Target, a PH domain-containing protein from Rhodobacterales: MEKFNFIVDVMNNGPIERMESFVHEEFLFFKEYGMQDRGEWLSEIRELVEGDWQFKEPNLVAENEDVLVFNHIVLDDGQKFRVTAVNFSKDGQTWRLSTHRTLIKD

Starting nanobody, numbered sequentially along its chain: QVQLVESGGGLVQVGGSLRLSCVVSGSVFSKNIMGWYRQAPGKRREMVADIISAGIAQYAGSVKGRFTISRDNAKKTSYLQMNNVKPEDTGVYYCRLLSKEFYWGQGTQVTVSS

The two are predicted to dock like this:
Amino acid sequence: MEKFNFIVDVMNNGPIERMESFVHEEFLFFKEYGMQDRGEWLSEIRELVEGDWQFKEPNLVAENEDVLVFNHIVLDDGQKFRVTAVNFSKDGQTWRLSTHRTLIKD
Amino acid sequence: QVQLVESGGGLVQVGGSLRLSCVVSGSVFSKNIMGWYRQAPGKRREMVADIISAGIAQYAGSVKGRFTISRDNAKKTSYLQMNNVKPEDTGVYYCRLLSKEFYWGQGTQVTVSS
């Protein structure tokens, strides 16, 4: 739960510098519409952290030395999605991230 | 209420150029990510480019060197300059805004003809 609580706190309250050293040099983020490397991802995450981003209903699914899985709610054109984030670690740093979304009906 | 309106789509010849615009109306936080996505018939929607408020841009590999995204923060507008267009660039182009939520435009058709 330590990584989960840390990530949620940084993303909600910043500053992003708290997290940068925990992001592996080989980091890749696989998302529905494409892929980002470390620099690309951190640039956009900084924008969100310094903006008005807040996790909605963050919920831990699993956490150990190698993996962190959690989900949260996203609004997309007024529709709710449950987004599941799957993180893998390498050398104690976040190494791979993928997100997958499911529409929440009703 | 946040609304995104695209303009500038239409017919363009292979190798030609076209410029798309997206105007955001309504109240949005100044730090946000504006982007362009496209969808061809029978295919999934894909990212083309996005840009943060500071002007740092990212591109899909298929459009690097040919397309340029830019934004005018005072006008709450993003632009997609499409140069050297190819038949595979044909599709509906959607603008997107990401801040605390995702917002989409209704789309503008781009058709690349020989």

None of these binders was made or assayed, so all structures and effects on binding are predictions.

In trial 1, with K100E in the binder's CDR3, the target was predicted to be held far more weakly than by the starting design. K100 had rested against target D52 and made a backbone hydrogen bond with it, whereas the variant could not be placed reliably. Setting one carboxylate beside another probably caused repulsion.

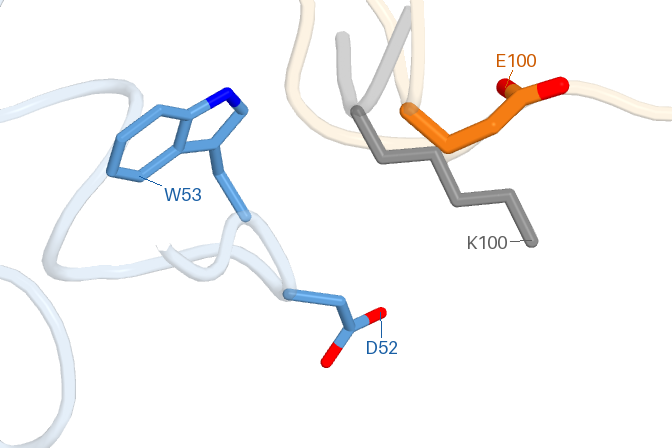
K100E beside target D52 and W53, with the old side chain gray, the new one orange and target residues blue. Dashes in these pictures mark polar contacts in a single prediction; the description keeps to bonds found in a majority of the models.

Trial 2 changed the binder by K100R and E101D. Predicted binding was enhanced, and this design became the current lead. R100 kept the lysine's contacts with target D52, although it lay near the like charge of target K56. D101 still touched target L75 and added a salt bridge to K56. That bridge was a plausible source of the gain, but neither change was tried alone.

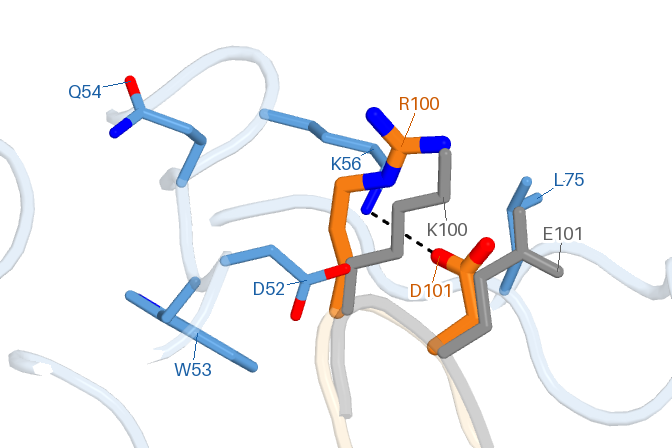
K100R and E101D with target D52, Q54, K56 and L75.

In trial 3, the predicted outcome for K31S, S99N and F102W, against the current lead, was a large loss. Binder K31 in CDR1 had formed a salt bridge with target E50, while S99 only grazed the target. Binder F102 had lain against target V74 and D76, its backbone hydrogen-bonded to L75 and D77. With no dependable model of the complex, the lost charge and the added bulk were both possible causes.

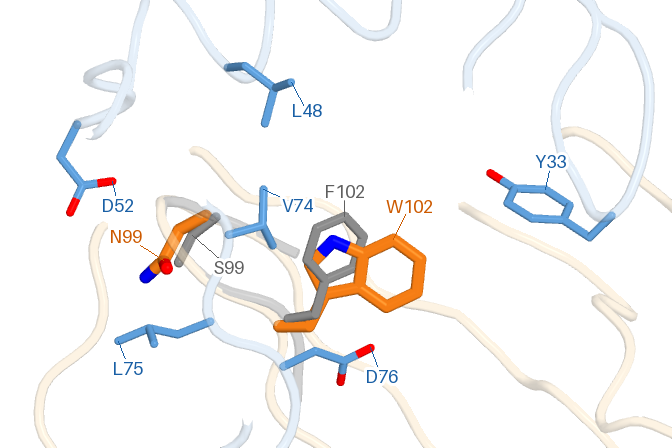
F102W and S99N with target L48, D52, V74, L75 and D76.

With I33V and Q58Y in trial 4, the binder was expected to grip the target much more weakly. In CDR1, I33 had reached target E44, E47 and L48, but the shorter valine reached only E47. In CDR2, Y58 traded the glutamine's hydrogen bonds to target Q36, E44 and the E40 backbone for one to S43. Binder M47 and I52 also lost their packing against target Y33 and E44, respectively.

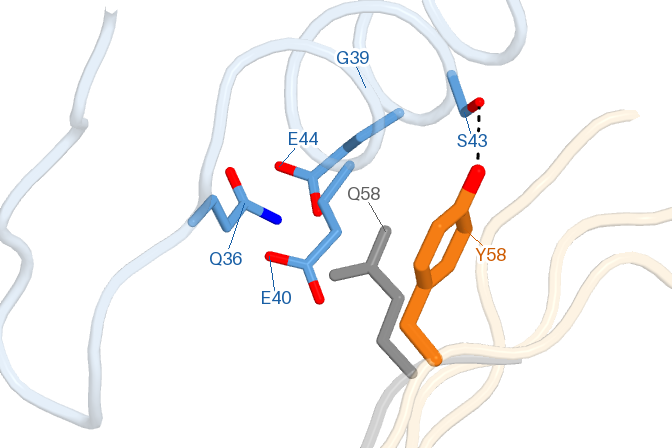
Q58Y, from the paired change, with target Q36, E40, S43 and E44.

Trial 5 changed the binder by Q58Y alone. What followed was impaired predicted binding, so the current lead stood. The tyrosine again met target E40 and S43, which apparently did not repay the loss of the glutamine's hydrogen bonds in this setting. The drop was smaller than in trial 4, suggesting that I33V had done harm of its own.

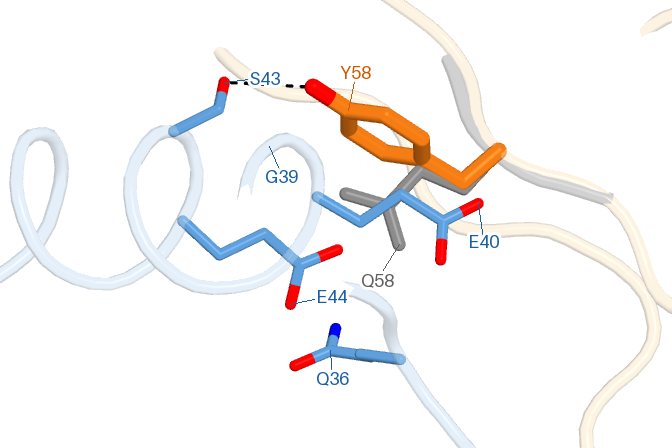
Q58Y with target Q36, E40, S43 and E44.

For I52R in trial 6, the computed outcome relative to the current lead was a gain, and the change was carried forward. The CDR2 isoleucine had leaned on target E44 and E47. Arginine lay along S43 and E47 and hydrogen-bonded to S43, and a long, positive side chain probably suited this glutamate-rich helix. Elsewhere, binder R44 gained a hydrogen bond to the target E32 backbone, while binder Q58 lost its bond to target Q36, and binder I33 and M47 lost some packing.

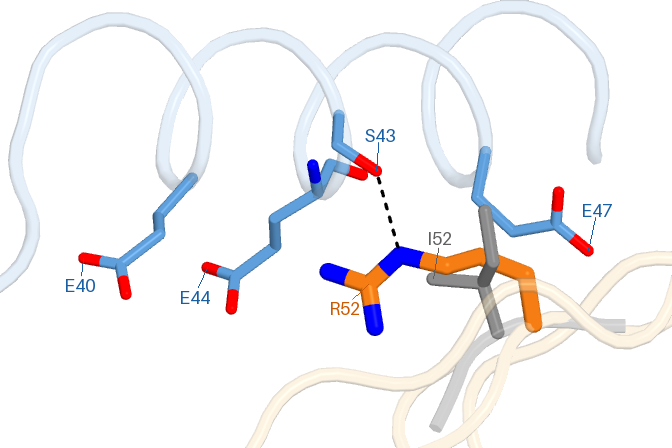
I52R with target E40, S43, E44 and E47.

In trial 7, with R52T, the modelled hold on the target was far weaker. The arginine's contacts with target S43 and E47 gave way to an uncertain binding arrangement. Threonine is short and neutral, so it probably offered neither arginine's reach and charge nor as much packing as the original isoleucine.

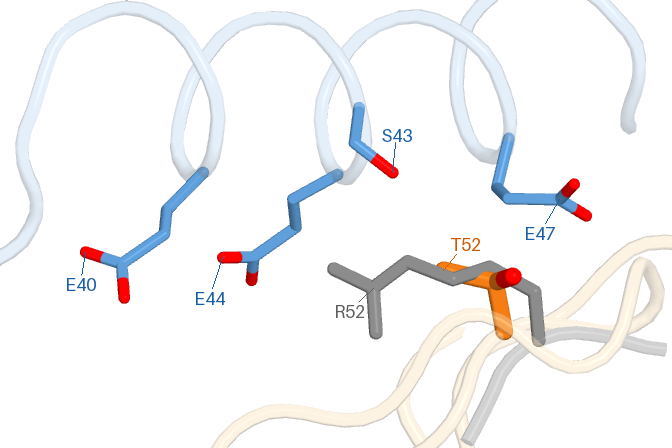
R52T with target E40, S43, E44 and E47.

Trial 8 altered the binder by S99P and R100H. Severe impairment of binding was predicted, with no reliable placement on the target. Binder S99 had made little contact, but proline could have bent the loop that held R100 against target D52. Histidine would also have removed most of the positive charge there, and the two effects could not be separated.

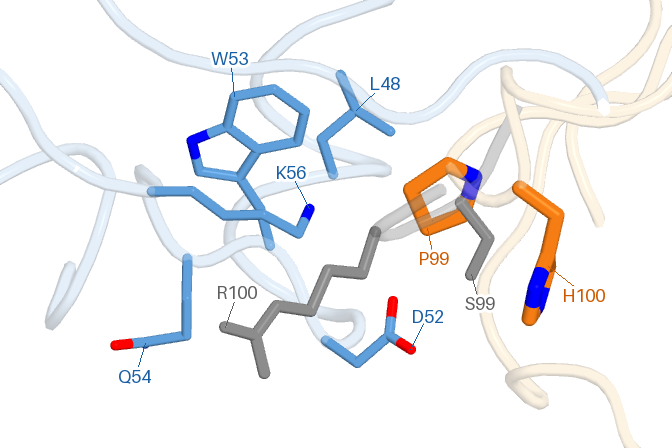
R100H and S99P, overlaid on the earlier pose, with target L48, D52, W53 and K56.

In trial 9, the predicted result of Q58A and R96W, compared with the current lead, was a heavy loss. By then binder Q58 only rested on target E40, whereas R96 in CDR3 formed a salt bridge with target D76, despite the nearby positive charge of target R101. Tryptophan could not supply that bridge, though alanine may have contributed too. The variant yielded no trustworthy complex.

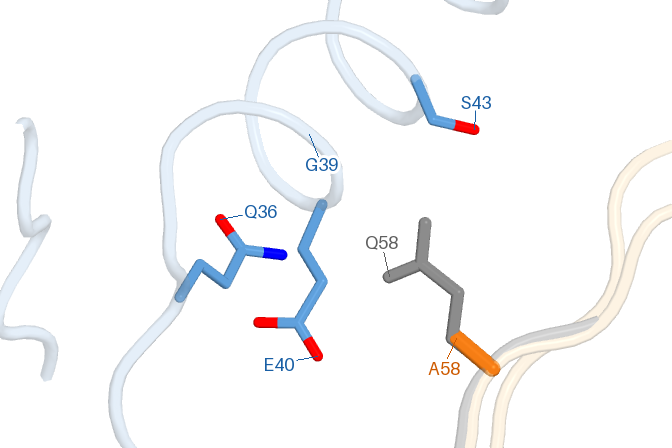
Q58A, overlaid on the earlier pose, with target Q36, G39, E40 and S43.

With I33T, R100K and F102L in trial 10, the target was expected to be held much less tightly. Binder I33 had packed against target E44 and E47, R100 against D52, and F102 against W53, V74 and D76. The variant's position was uncertain. Lysine at 100 had been compatible with the starting interface, which made the two smaller side chains likelier culprits, without proving it.

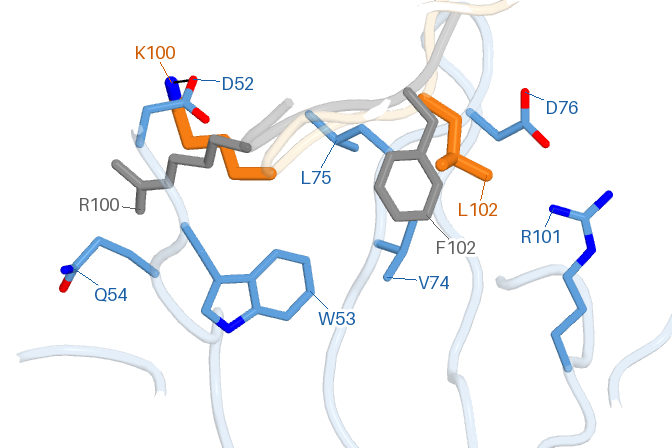
F102L and R100K with target D52, W53, V74, L75 and D76.

Trial 11 changed the binder's CDR1 by N32R. Computed binding fell sharply, and no convincing complex emerged. N32 had hydrogen-bonded to target E47 through its backbone, which arginine could in principle also do, so the contacts did not explain the result. A nearby glutamate was evidently not enough to make arginine suitable.

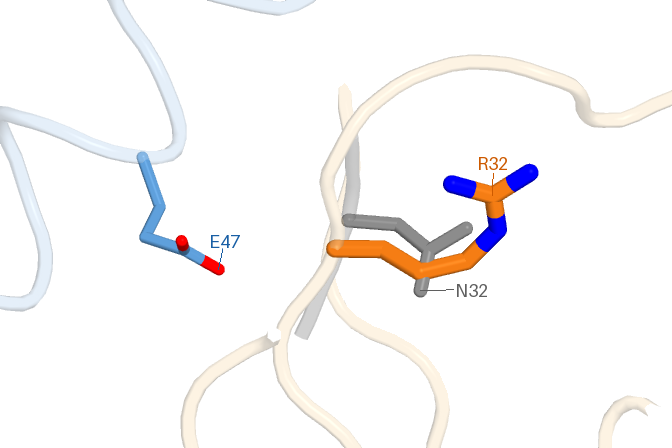
N32R beside target E47.

For R96Y in trial 12, the predicted outcome against the current lead was a large loss. Tyrosine could not reproduce the salt bridge to target D76, and the binder had no well-defined placement. As a single change, this suggested that the bridge, or the arginine's fit, outweighed any repulsion from target R101.

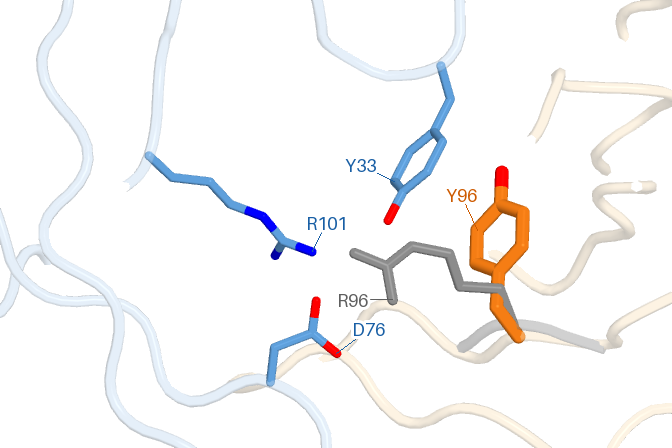
R96Y, overlaid on the earlier pose, with target Y33, D76 and R101.

In trial 13, with F29H, R96I and F102L, a far looser hold on the target was predicted. Binder F29 in CDR1 had covered target G51 and D52. The other changes removed the charge facing target D76 and the ring lying against W53 and V74. The complex was not modelled with confidence, and although losing R96 might have sufficed, no one change could be blamed.

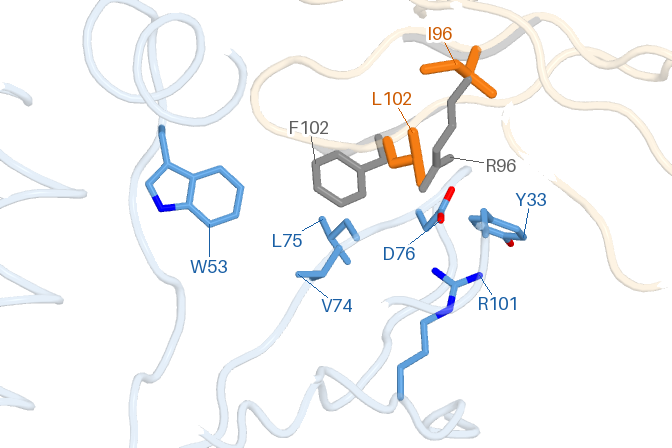
F102L and R96I, overlaid on the earlier pose, with target W53, V74, D76 and R101.

Trial 14 changed the binder by F29S, A54R and Q58Y. Enhanced binding was predicted, and all three passed into the current lead. Binder A54 in CDR2 had made no steady contact, but R54 formed salt bridges with target E47 and E50 while lying against the like-charged R46. S29 only brushed target G51 and D52. Y58 rested on target E40 as the glutamine had, and unlike in trial 5 there were no glutamine hydrogen bonds left to lose.

Binder R52 also gained a hydrogen bond to the target E40 backbone and binder I33 regained contact with target L48, while binder N32 and S53 lost their backbone bonds to target E47. The new salt bridges seemed the likeliest benefit, though A54R was not tried separately.

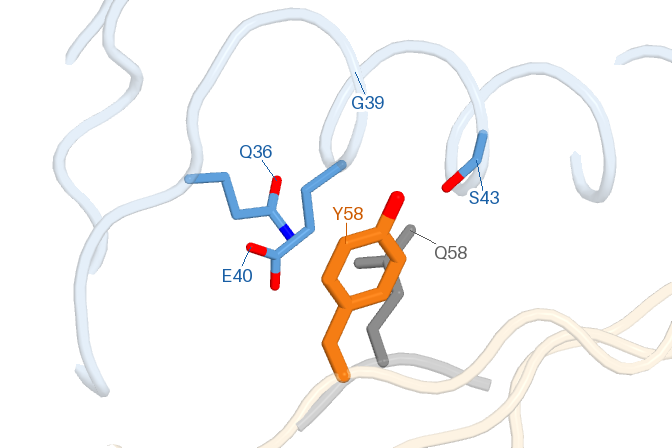
Q58Y, from the triple change, with target Q36, G39, E40 and S43.

In trial 15, the computed outcome for Y103L, measured against the current lead, was a major loss, with no credible placement of the binder. Y103 in CDR3 had scarcely reached target D76 and D77, so direct contacts did not account for this. Its ring may instead have supported the shape of the loop.

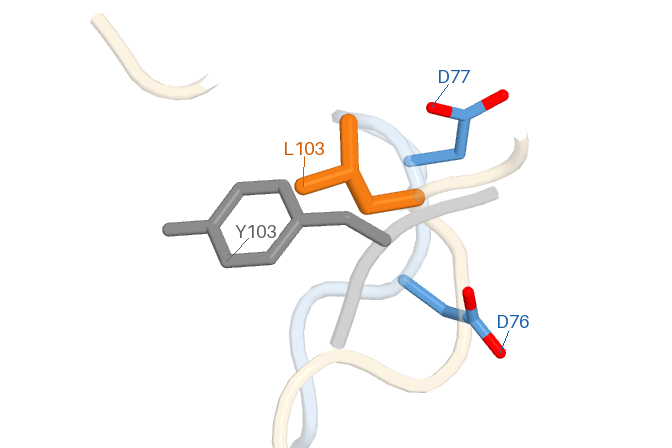
Y103L, overlaid on the earlier pose, with target D76 and D77.

With N32S, S53G and R54H in trial 16, the target was predicted to be bound much more weakly. Binder S32 and G53 made backbone hydrogen bonds to target E47, which their predecessors had only skimmed. However, H54 offered just a hydrogen bond to E47 in place of salt bridges to E47 and E50. Binder R96 also lost its bridge to target D76, and binder F102 its contact with target W53. The added hydrogen bonds apparently could not make up for these losses.

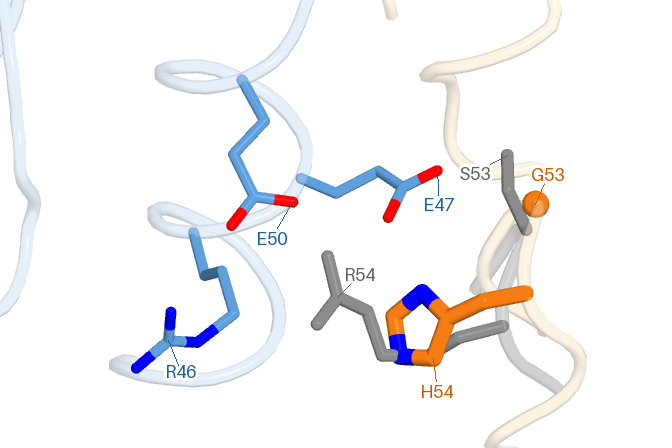
R54H and S53G with target R46, E47 and E50.

Trial 17 modified the binder by S53T and D101G. What followed was a steep decline in predicted binding. T53 gained a hydrogen bond to target E47, but G101 gave up the salt bridge to target K56 and most of the contact with L75. Other contacts shifted too, with binder I33 leaving target L48. The missing bridge and a more flexible CDR3 were plausible causes, though neither change was isolated.

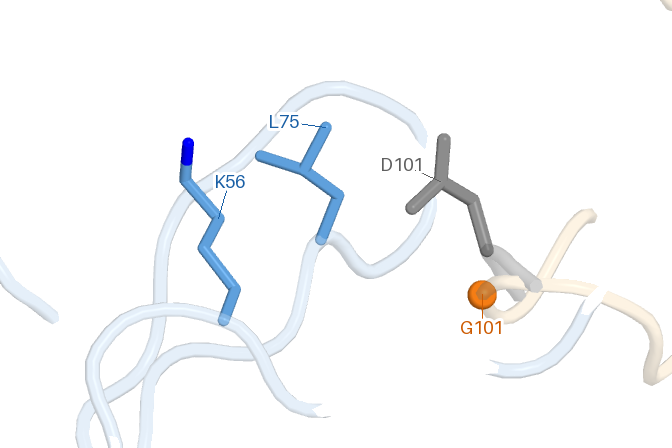
D101G with target K56 and L75.

For R96L and D101W in trial 18, the predicted outcome against the current lead was a large loss. Two hydrophobic side chains replaced the binder's charged partners for target D76 and K56, and no reliable complex was obtained. Removing both salt bridges probably mattered, and tryptophan may also have crowded the site.

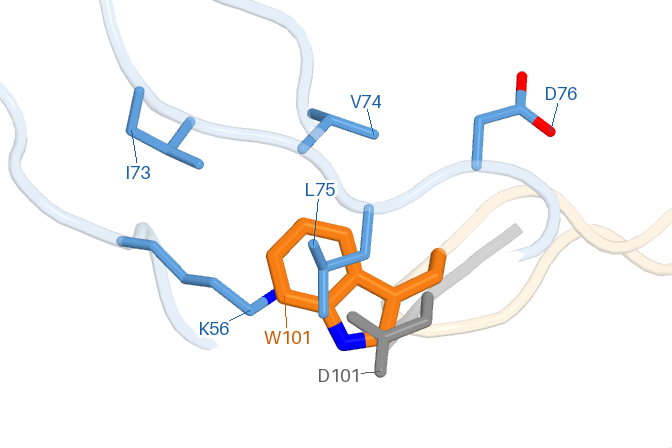
D101W, overlaid on the earlier pose, with target K56, V74, L75 and D76.

The best design overall came from trial 14 and carried F29S, I52R, A54R, Q58Y, K100R and E101D. It was predicted to bind far better than the starting nanobody, with a confidently modelled interface.

Its sequence: QVQLVESGGGLVQVGGSLRLSCVVSGSVSSKNIMGWYRQAPGKRREMVADIRSRGIAYYAGSVKGRFTISRDNAKKTSYLQMNNVKPEDTGVYYCRLLSRDFYWGQGTQVTVSS

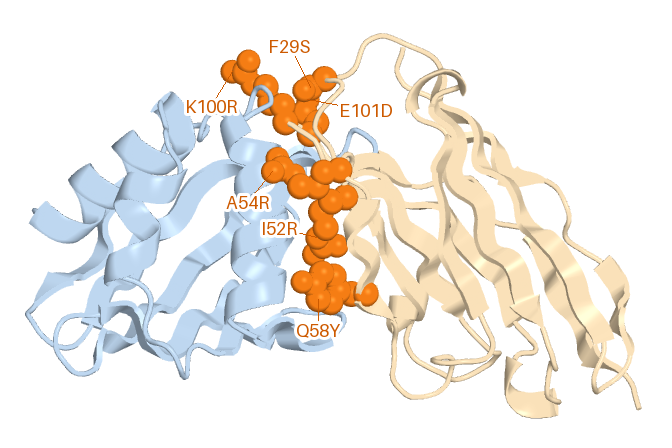
The whole final complex, with the target pale blue, the binder pale orange and side chains that differ from the start as orange spheres.

The predictions favored long, positive side chains facing the target's acidic helix. Binder R52 hydrogen-bonded to target S43 and, in the best design, formed a salt bridge with E44. Binder R54 paired with target E47 and E50, and binder K31 with E50. Isoleucine at binder 33 supplied packing beside them, while the better choice at 58 seemed to depend on whether glutamine could make its hydrogen bonds.

In CDR3, the predictions favored matched charges: binder R96 opposite target D76, a positive residue at 100 beside target D52, and D101 opposite target K56. They also favored keeping F102, with its ring against target W53 and V74 and its backbone paired with L75 and D77. Binder framework residues Y37, R45 and W104 packed against target Y33 and were never varied.

The single changes to avoid, as modelled, were glutamate at binder 100, threonine at 52, tyrosine at 96, arginine at 32 and leucine at 103. More broadly, every design that replaced a salt-bridging residue with a neutral one was predicted to bind much worse, even when it gained hydrogen bonds.